Recognition of HypA by a nanobody

The surface that the binder covers joins a glutamate-rich helix to a set of strands on which small hydrophobic side chains lie among acidic and basic ones. It belongs to HypA, a nickel metallochaperone of hydrogenase maturation, here from a Chloroflexota bacterium.

Target sequence: MHEMRTAQRLVDEAVELMAEERAECVTDIEVVLDSAARLTADSVRQQFEVAAHGTPAEGAALHVRLAPGRYWCVDCTFEFSSLAPCGGACPRCGRRVLSLDGEAAAHVVAIGVAAP

Starting nanobody: EVQLVESGGGLVQAGGFLRLSCELRGSHFIFLYMAWFRQAPGKEREFVAGMRRGTAYAEFVKGRFTISRDNAKSTVYLQMSSLKPEDTAIYFCARLYYALSSDYLEYVDYWGRGTQVTVSS

Structure prediction before any mutation:
């Protein structure tokens, strides 16, 4: 399931960052969601609650923002951003493009943490 | 609201050094992707240094500038040494929403107001 795998990765990233800062819990996570993803902020939040249970990120507020996805046109050999669903087509040649975000439709850009 | 506030700019002689600071205000968040850019009069804004898990530098500053941060103070620093007149510019702190790439400008979602650095010969 795309939502659960995404949510698990967000938990893992947040907990790793928390540990690097030597904190003990995550209070907030700011997430950028690729606008081309077939996921909604609500579906990601719902699955995040499940994935975060029993972890230091349990109960963290998830702040989701939409952003253009990142893409590569093999034929034109350049990188671009797009709001089009599923990456769209290359704006120069109209051919299919590769997503530079890979399997990750969402990623952590900031966290809030608390000391013990 | 979230603000990035630069300070530490000023006038310095060639060969000198400065430390720029970028304070995050209006948030207790730890930003993952931070960078410094600069813009000289009549030129486009260009990447100087960035950080995430590692650091990256523009070739024209490699070995002279160091980016670092202190999350307890919500501050990112740019330590500049061996300054040259061509380093004269307004320096901007930025938060990015993607990892490092060849065109950082497309991925900035917060800009600071900038701090002027002037290097005299």
């Amino acid at each position: 399931m795309h939502e659960m795998r995404t949510a698990q990765r967000l938990v893992d990233e947040a907990v790793e960052l928390m540990a690097e800062e030597r904190a003990e819990c995550v209070t907030d996570i700011e997430v950028v969601l690729d606008s081309a993803a077939r996921l909604t902020a609500d579906s990601v939040r719902q699955q995040f609650e499940v994935a975060a249970h029993g972890t230091p990120a349990e109960g963290a507020a998830l702040h989701v923002r939409l952003a253009p996805g990142r893409y590569w046109c093999v034929d034109c050999t350049f990188e671009f951003s797009s709001l089009a669903p599923c990456g769209g087509a290359c704006p120069r040649c109209g051919r299919r493009v590769l997503s530079l975000d890979g399997e990750a439709a969402a990623h952590v850009v900031a966290i809030g943490v608390a000391a013990p | 609201e979230v603000q990035l506030v630069e300070s530490g700019g000023g006038l310095v002689q060639a060969g000198g050094f400065l430390r720029l600071s970028c304070e995050l205000r209006g948030s207790h968040f730890i930003f993952l992707y931070m960078a410094w850019f600069r813009q000289a009069p009549g030129k486009e804004r260009e990447f100087v240094a960035g950080m995430r898990r590692g650091t990256a530098y523009a070739e024209f500053v490699k070995g002279r500038f160091t980016i670092s941060r202190d999350n307890a103070k919500s501050t990112v620093y740019l330590q500049m040494s061996s300054l040259k007149p061509e380093d004269t510019a307004i320096y901007f702190c930025a938060r990015l929403y993607y990892a490092l790439s060849s065109d950082y400008l497309e991925y900035v979602d917060y800009w600071g107001r900038g701090t002027q650095v002037t290097v005299s010969s």

Residues are numbered sequentially along each chain, not by an antibody convention. All structures and binding effects described here are computed predictions, not experimental observations. Each candidate carries mutations in the binder and is compared with the incumbent, the best design up to that point.

1. With F29L and L32R, both in CDR1, the predicted affinity for the target rises. Leu29 keeps the phenylalanine's packing against target Asp28, Ala110 and Ile111 but gives up Glu30, His63 and Gly112. Arg32 preserves the leucine's contacts with target Leu17 and Val109, including a backbone hydrogen bond to the latter, and adds a salt bridge to Glu13 and a hydrogen bond to the Val108 backbone. Arginine's long stem and charged tip plausibly suit this mixed surface, although neither mutation is isolated. Both are carried forward.

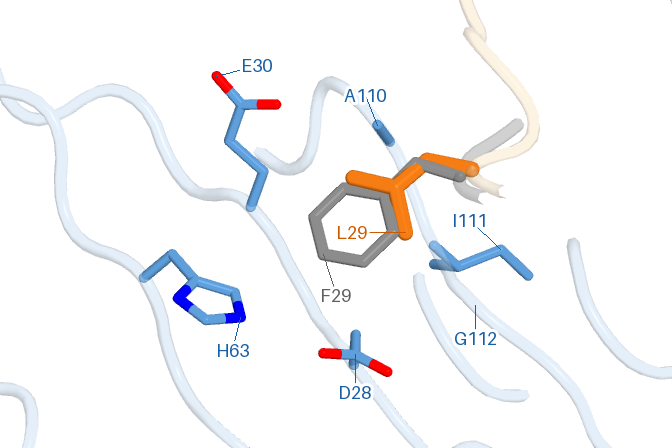
F29L, with the old side chain gray, the new one orange, and target residues including Asp28, Ala110 and Ile111 blue. Dashes in these pictures mark polar contacts in a single prediction; the text goes by what most predictions agree on, which may be fewer bonds.

2. For the binder carrying H28K in CDR1 and Y98T and Y107W in CDR3, association is predicted to be disfavored relative to the incumbent. Lys28 loses the histidine's marginal contact. Thr98 still meets target His107 but no longer reaches Asp101 or Ala104, while Trp107 packs against target Arg70 without the tyrosine's hydrogen bonds to Arg70 and Glu79. The lost polar contacts may account for the decline.

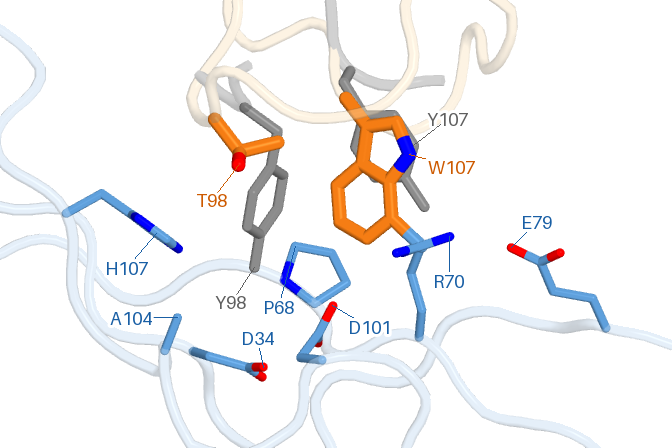
Y98T and Y107W near target Arg70, Glu79, Asp101 and His107.

3. With R32L and the CDR3 mutation E106A in place, the binder matches the incumbent in predicted binding. Leu32 gives up the salt bridge to target Glu13 but retains the packing and the backbone bond to Val109; Glu106 had little contact to lose. Binder Arg53, in CDR2, gains salt bridges to target Glu16 and Glu20, which may compensate. The incumbent stays.

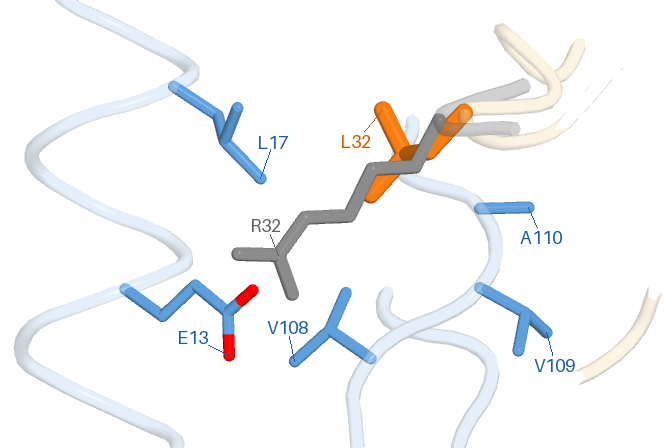
R32L beside target Glu13, Leu17 and Val109.

4. With I30M, R32P and R95I, the predicted affinity falls steeply, and no reliable bound arrangement emerges. In the incumbent, Ile30 and Arg32 bond backbone to backbone with target Ile111 and Val109, and Arg95 of CDR3 pairs with target Glu30. Proline lacks an amide hydrogen and may disrupt that backbone pairing, while isoleucine cannot form a salt bridge. The individual costs are unknown.

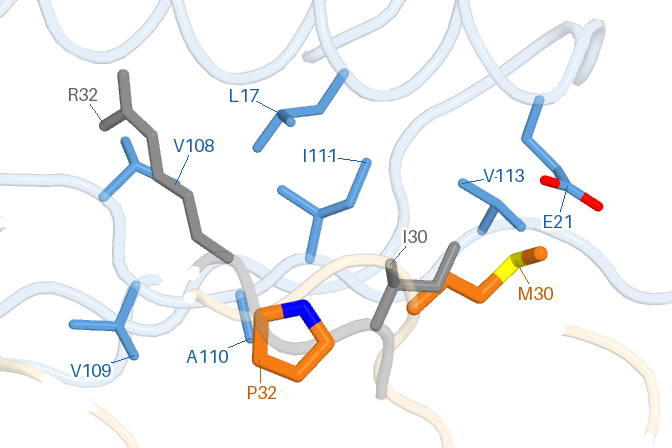
I30M and R32P with target Glu21, Val109 and Ile111.

5. For the binder carrying R32L and Y98G, modelled association is on par with the incumbent. Leu32 packs against target Leu17 and Val108 through Ala110, and binder Arg53 takes over the bridge to Glu13. Gly98 loses the tyrosine's contacts with target Asp101 and Ala104 and only grazes His107, suggesting that tyrosine is dispensable here. Neither mutation is kept.

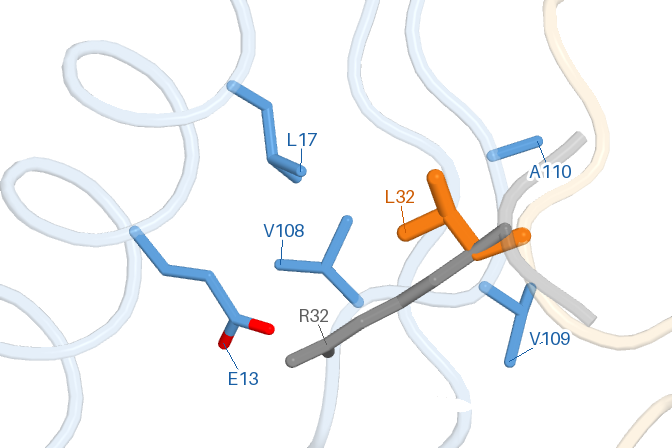
R32L among target Glu13, Leu17, Val108, Val109 and Ala110.

6. With F31P, Y98R and Y104P in place, the binder is predicted to outperform the incumbent. Arg98 replaces the tyrosine's hydrogen bond to target Asp101 with a salt bridge and still packs against His107. Pro31 makes less contact with target Ala110 than phenylalanine did, and position 104 has no steady contact before or after. Binder Arg52 also gains a bridge to target Glu20. The new charge pairs may help, as may stiffening of the loops by proline. All three mutations are carried forward.

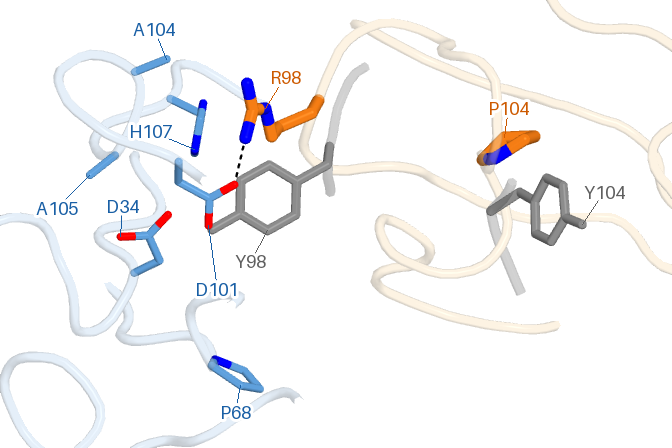
Y98R and Y104P, shown with target Asp34, Asp101 and His107.

7. With H28Y and I30R, the computed affinity falls. Tyr28 turns a glancing contact with target Asp28 into packing and a hydrogen bond. Arg30 keeps the isoleucine's contacts with target Glu21 and Ile111 and adds a salt bridge to Glu21. Binder Arg52 loses its bridge to target Glu20, but the local contacts do not explain the decline.

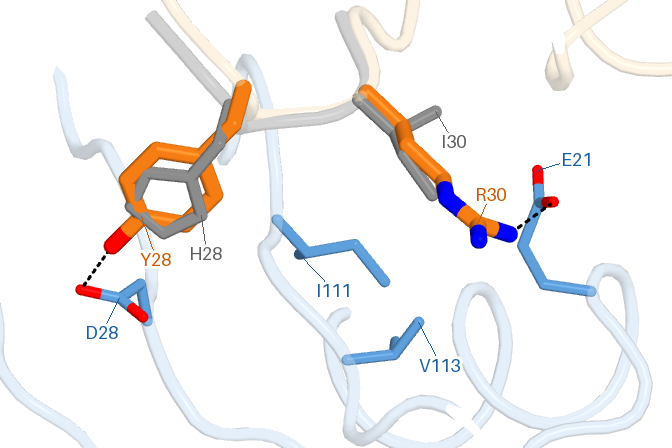
I30R and H28Y near target Glu21, Asp28 and Ile111.

8. For the binder carrying R53H and D109L, predicted association is level with the incumbent, which stays. His53 gives up the arginine's bridges to target Glu16 and Glu20. Leu109, in CDR3, trades a bridge to target Arg65 for packing against Val32 and Val109, and removes a negative charge near Glu30. Binder Arg69 gains a bridge to target Glu21. Gains and losses appear to cancel.

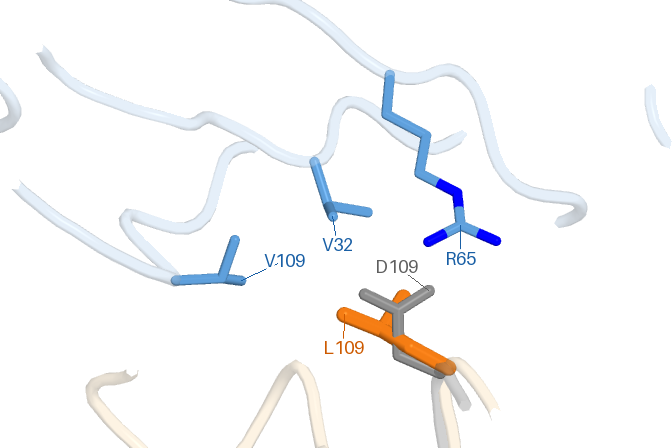
D109L beside target Val32, Arg65 and Val109.

9. With P31E and R53K in place, the binder underperforms the incumbent by a wide predicted margin. Where proline only brushed the target strand, Glu31 places a negative charge near target Glu30. Lys53 keeps the bridge to target Glu16, but both it and binder Arg52 lose Glu20. Repulsion and poorer pairing with the helix are plausible causes.

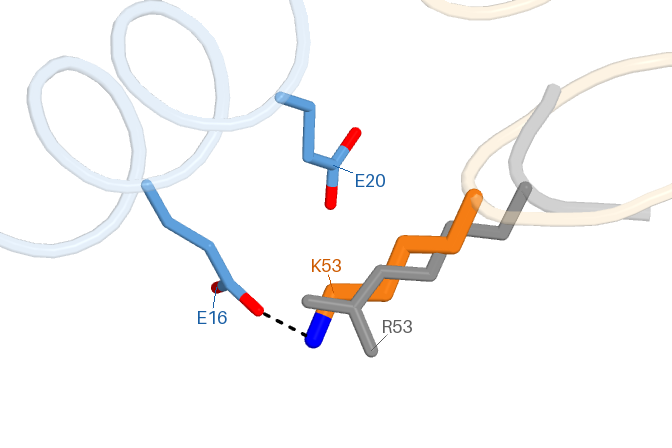
R53K with target Glu16 and Glu20.

10. With I30M, R95E and Y107W, the predicted affinity drops sharply, and the model finds no dependable placement for the binder. Glu95 reverses the charge that paired with target Glu30, a likely liability. Met30 replaces the branched residue lying against target Glu21, and Trp107 lacks the hydroxyl group of the tyrosine that bonded to target Arg70, so the cause remains uncertain.

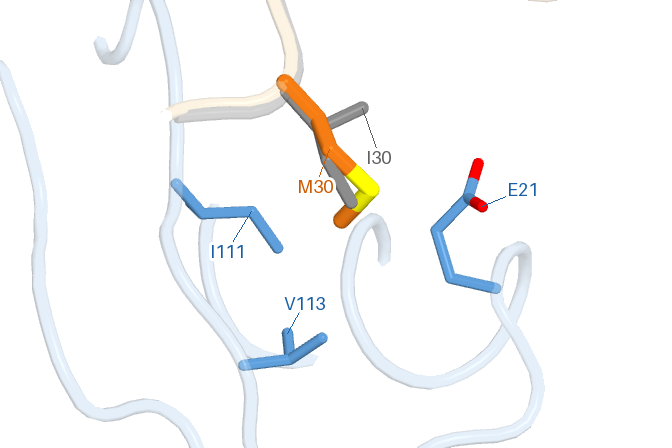
I30M with target Glu21, Ile111 and Val113.

11. For the binder carrying Y97T and E106R, both in CDR3, association is predicted to be favored over the incumbent. The smaller Thr97 packs against target Val109, whereas tyrosine contacted Val32, His107 and the Pro68 backbone. Arg106 converts a like-charge approach to target Glu79 into a salt bridge, although it lies against the positive Arg70. Binder Arg98 loses its bridge to target Asp101 but gains a hydrogen bond to His107. Better charge matching and a resettled loop may both contribute. This candidate becomes the incumbent.

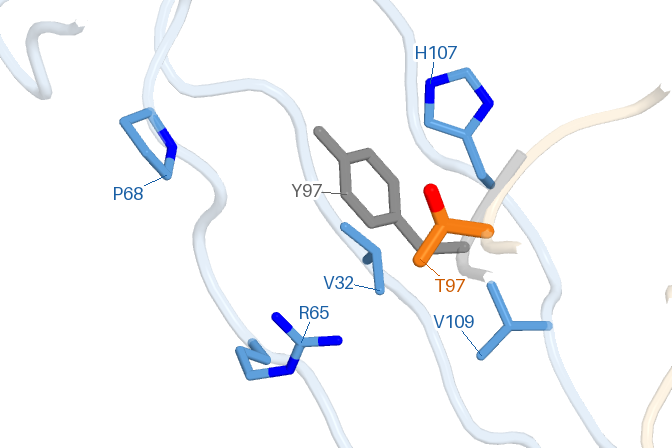
Y97T among target Val32, Pro68, His107 and Val109.

12. With R32L and R98Y in place, the binder falls far behind the incumbent in predicted binding. Leu32 again forfeits the bridge to target Glu13. In the incumbent, Arg98 bridges to target Asp34 and hydrogen-bonds to His107 and the Asp101 backbone; Tyr98 merely packs against His107. Since earlier candidates tolerate Leu32, the loss of this network is the likelier cause, though it is not isolated.

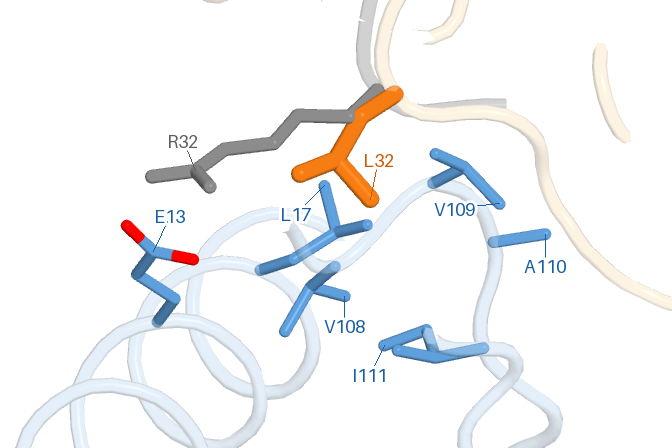
R32L with target Glu13, Leu17, Val109 and Ile111.

13. With R32L, T97Y and R98G, the modelled affinity falls. Leu32 lacks the bridge to target Glu13, and Gly98 loses the arginine's polar network. Tyr97 extends the threonine's packing from target Val109 to Val32 and His107, which apparently does not make up the deficit.

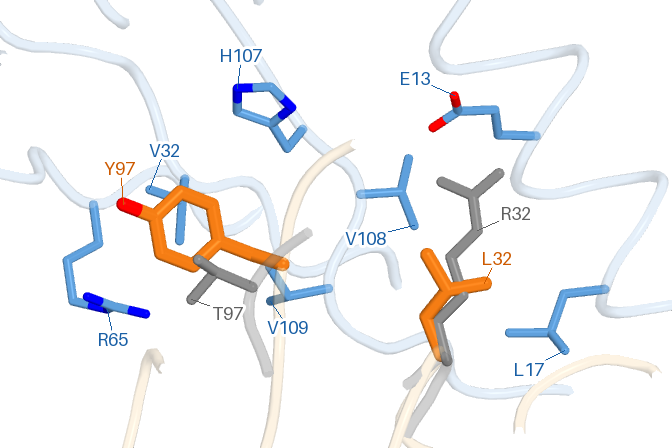
R32L and T97Y near target Glu13, Val32, His107 and Val109.

14. For the binder carrying R53K and S102G, computed association is comparable to that of the incumbent, which is retained. Lys53 loses the bridges to target Glu16 and Glu20, and position 102 in CDR3 makes no steady contact either way. These bridges therefore seem expendable, which points to P31E as the main liability in candidate 9, albeit in a different background.

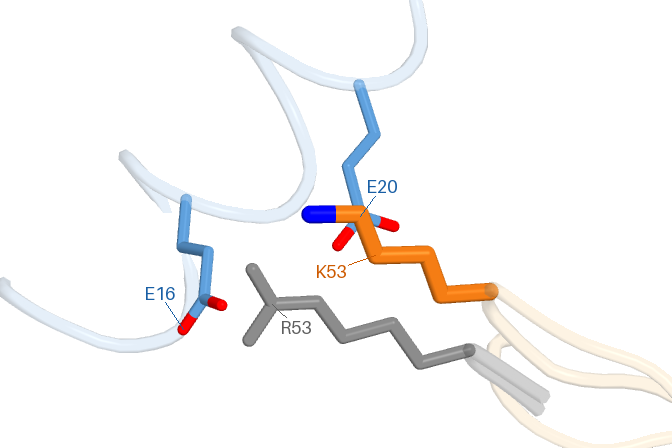
R53K near target Glu16 and Glu20.

15. With P31R and D109V in place, the binder is predicted to underperform the incumbent severely. Arg31 improves on the proline's faint contacts, bridging to target Glu30 and packing against Ala110. Val109 of the binder loses the aspartate's bridge to target Arg65 without gaining the packing seen with leucine, and binder Thr97 loses target Val109. Position 31 may accommodate charge of either sign poorly, but the two mutations cannot be separated.

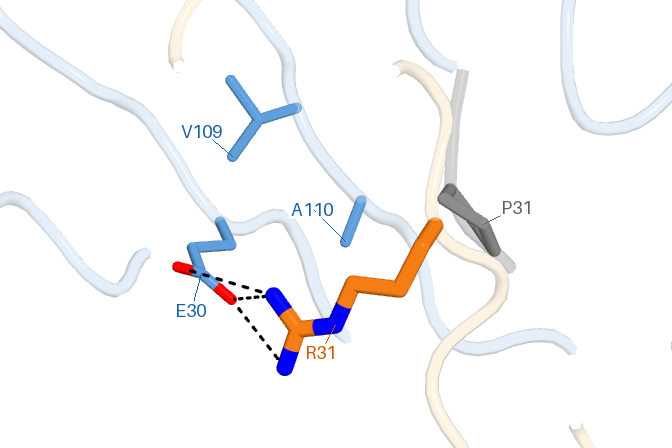
P31R beside target Glu30, Val109 and Ala110.

16. With L29F, R95N and L96F, the predicted affinity falls greatly, leaving no credible bound structure. Phe29 restores a starting residue beside target Ala110 and Ile111, and Phe96 adds bulk where leucine scarcely met target Val109. Asn95 removes the charge that paired with target Glu30. Every candidate lacking Arg95 loses its defined placement, although each carries other mutations too.

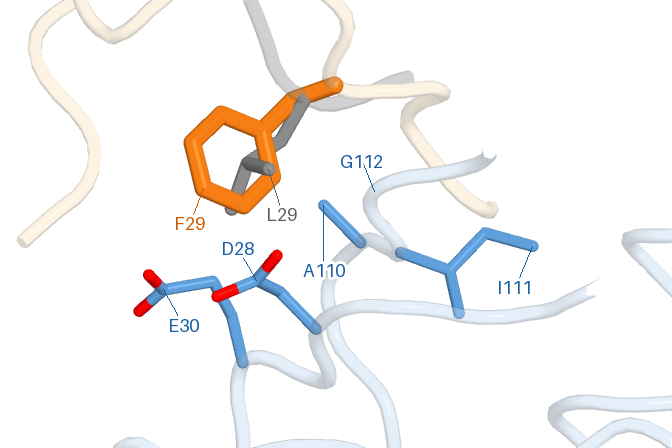
L29F with target Asp28, Glu30, Ala110 and Ile111.

The best design overall is candidate 11, which combines F29L, F31P, L32R, Y97T, Y98R, Y104P and E106R. It is predicted to bind far better than the starting nanobody, through a confidently modelled interface.

Final sequence: EVQLVESGGGLVQAGGFLRLSCELRGSHLIPRYMAWFRQAPGKEREFVAGMRRGTAYAEFVKGRFTISRDNAKSTVYLQMSSLKPEDTAIYFCARLTRALSSDPLRYVDYWGRGTQVTVSS

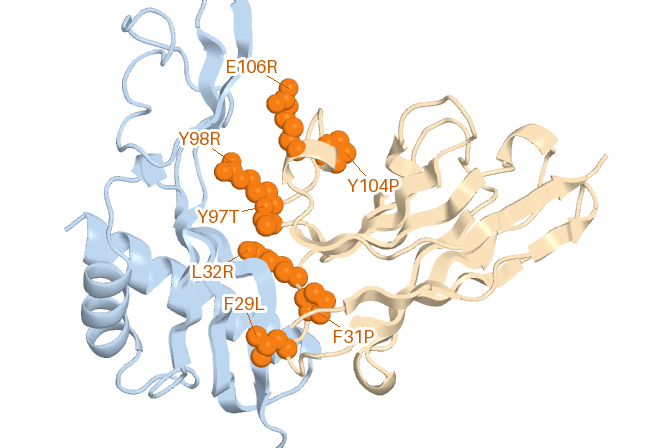
The final complex, with the target pale blue, the binder pale orange and the side chains that differ from the start as orange spheres.

The predictions favor a binder whose CDR1 backbone pairs with the target strand at Val109 and Ile111. Along it they favor leucine at binder position 29, isoleucine at 30, proline at 31, and a side chain at 32 that packs against target Leu17 and Val109; arginine there also reaches Glu13, although leucine is sometimes tolerated. In CDR3 they favor arginines facing the target's acids: 95 against Glu30, 98 against Asp34 and His107, and 106 against Glu79, with a small threonine at 97. Binder position 53 is more permissive, and 109 accepts aspartate or, in one combination, leucine.

The changes to avoid, inferred from combined mutations, are replacement of binder Arg95, removal of Arg98 once its network has formed, proline at 32, a charge at 31, and methionine or arginine at 30. An added salt bridge alone is no assurance of better predicted binding, even on this acidic surface.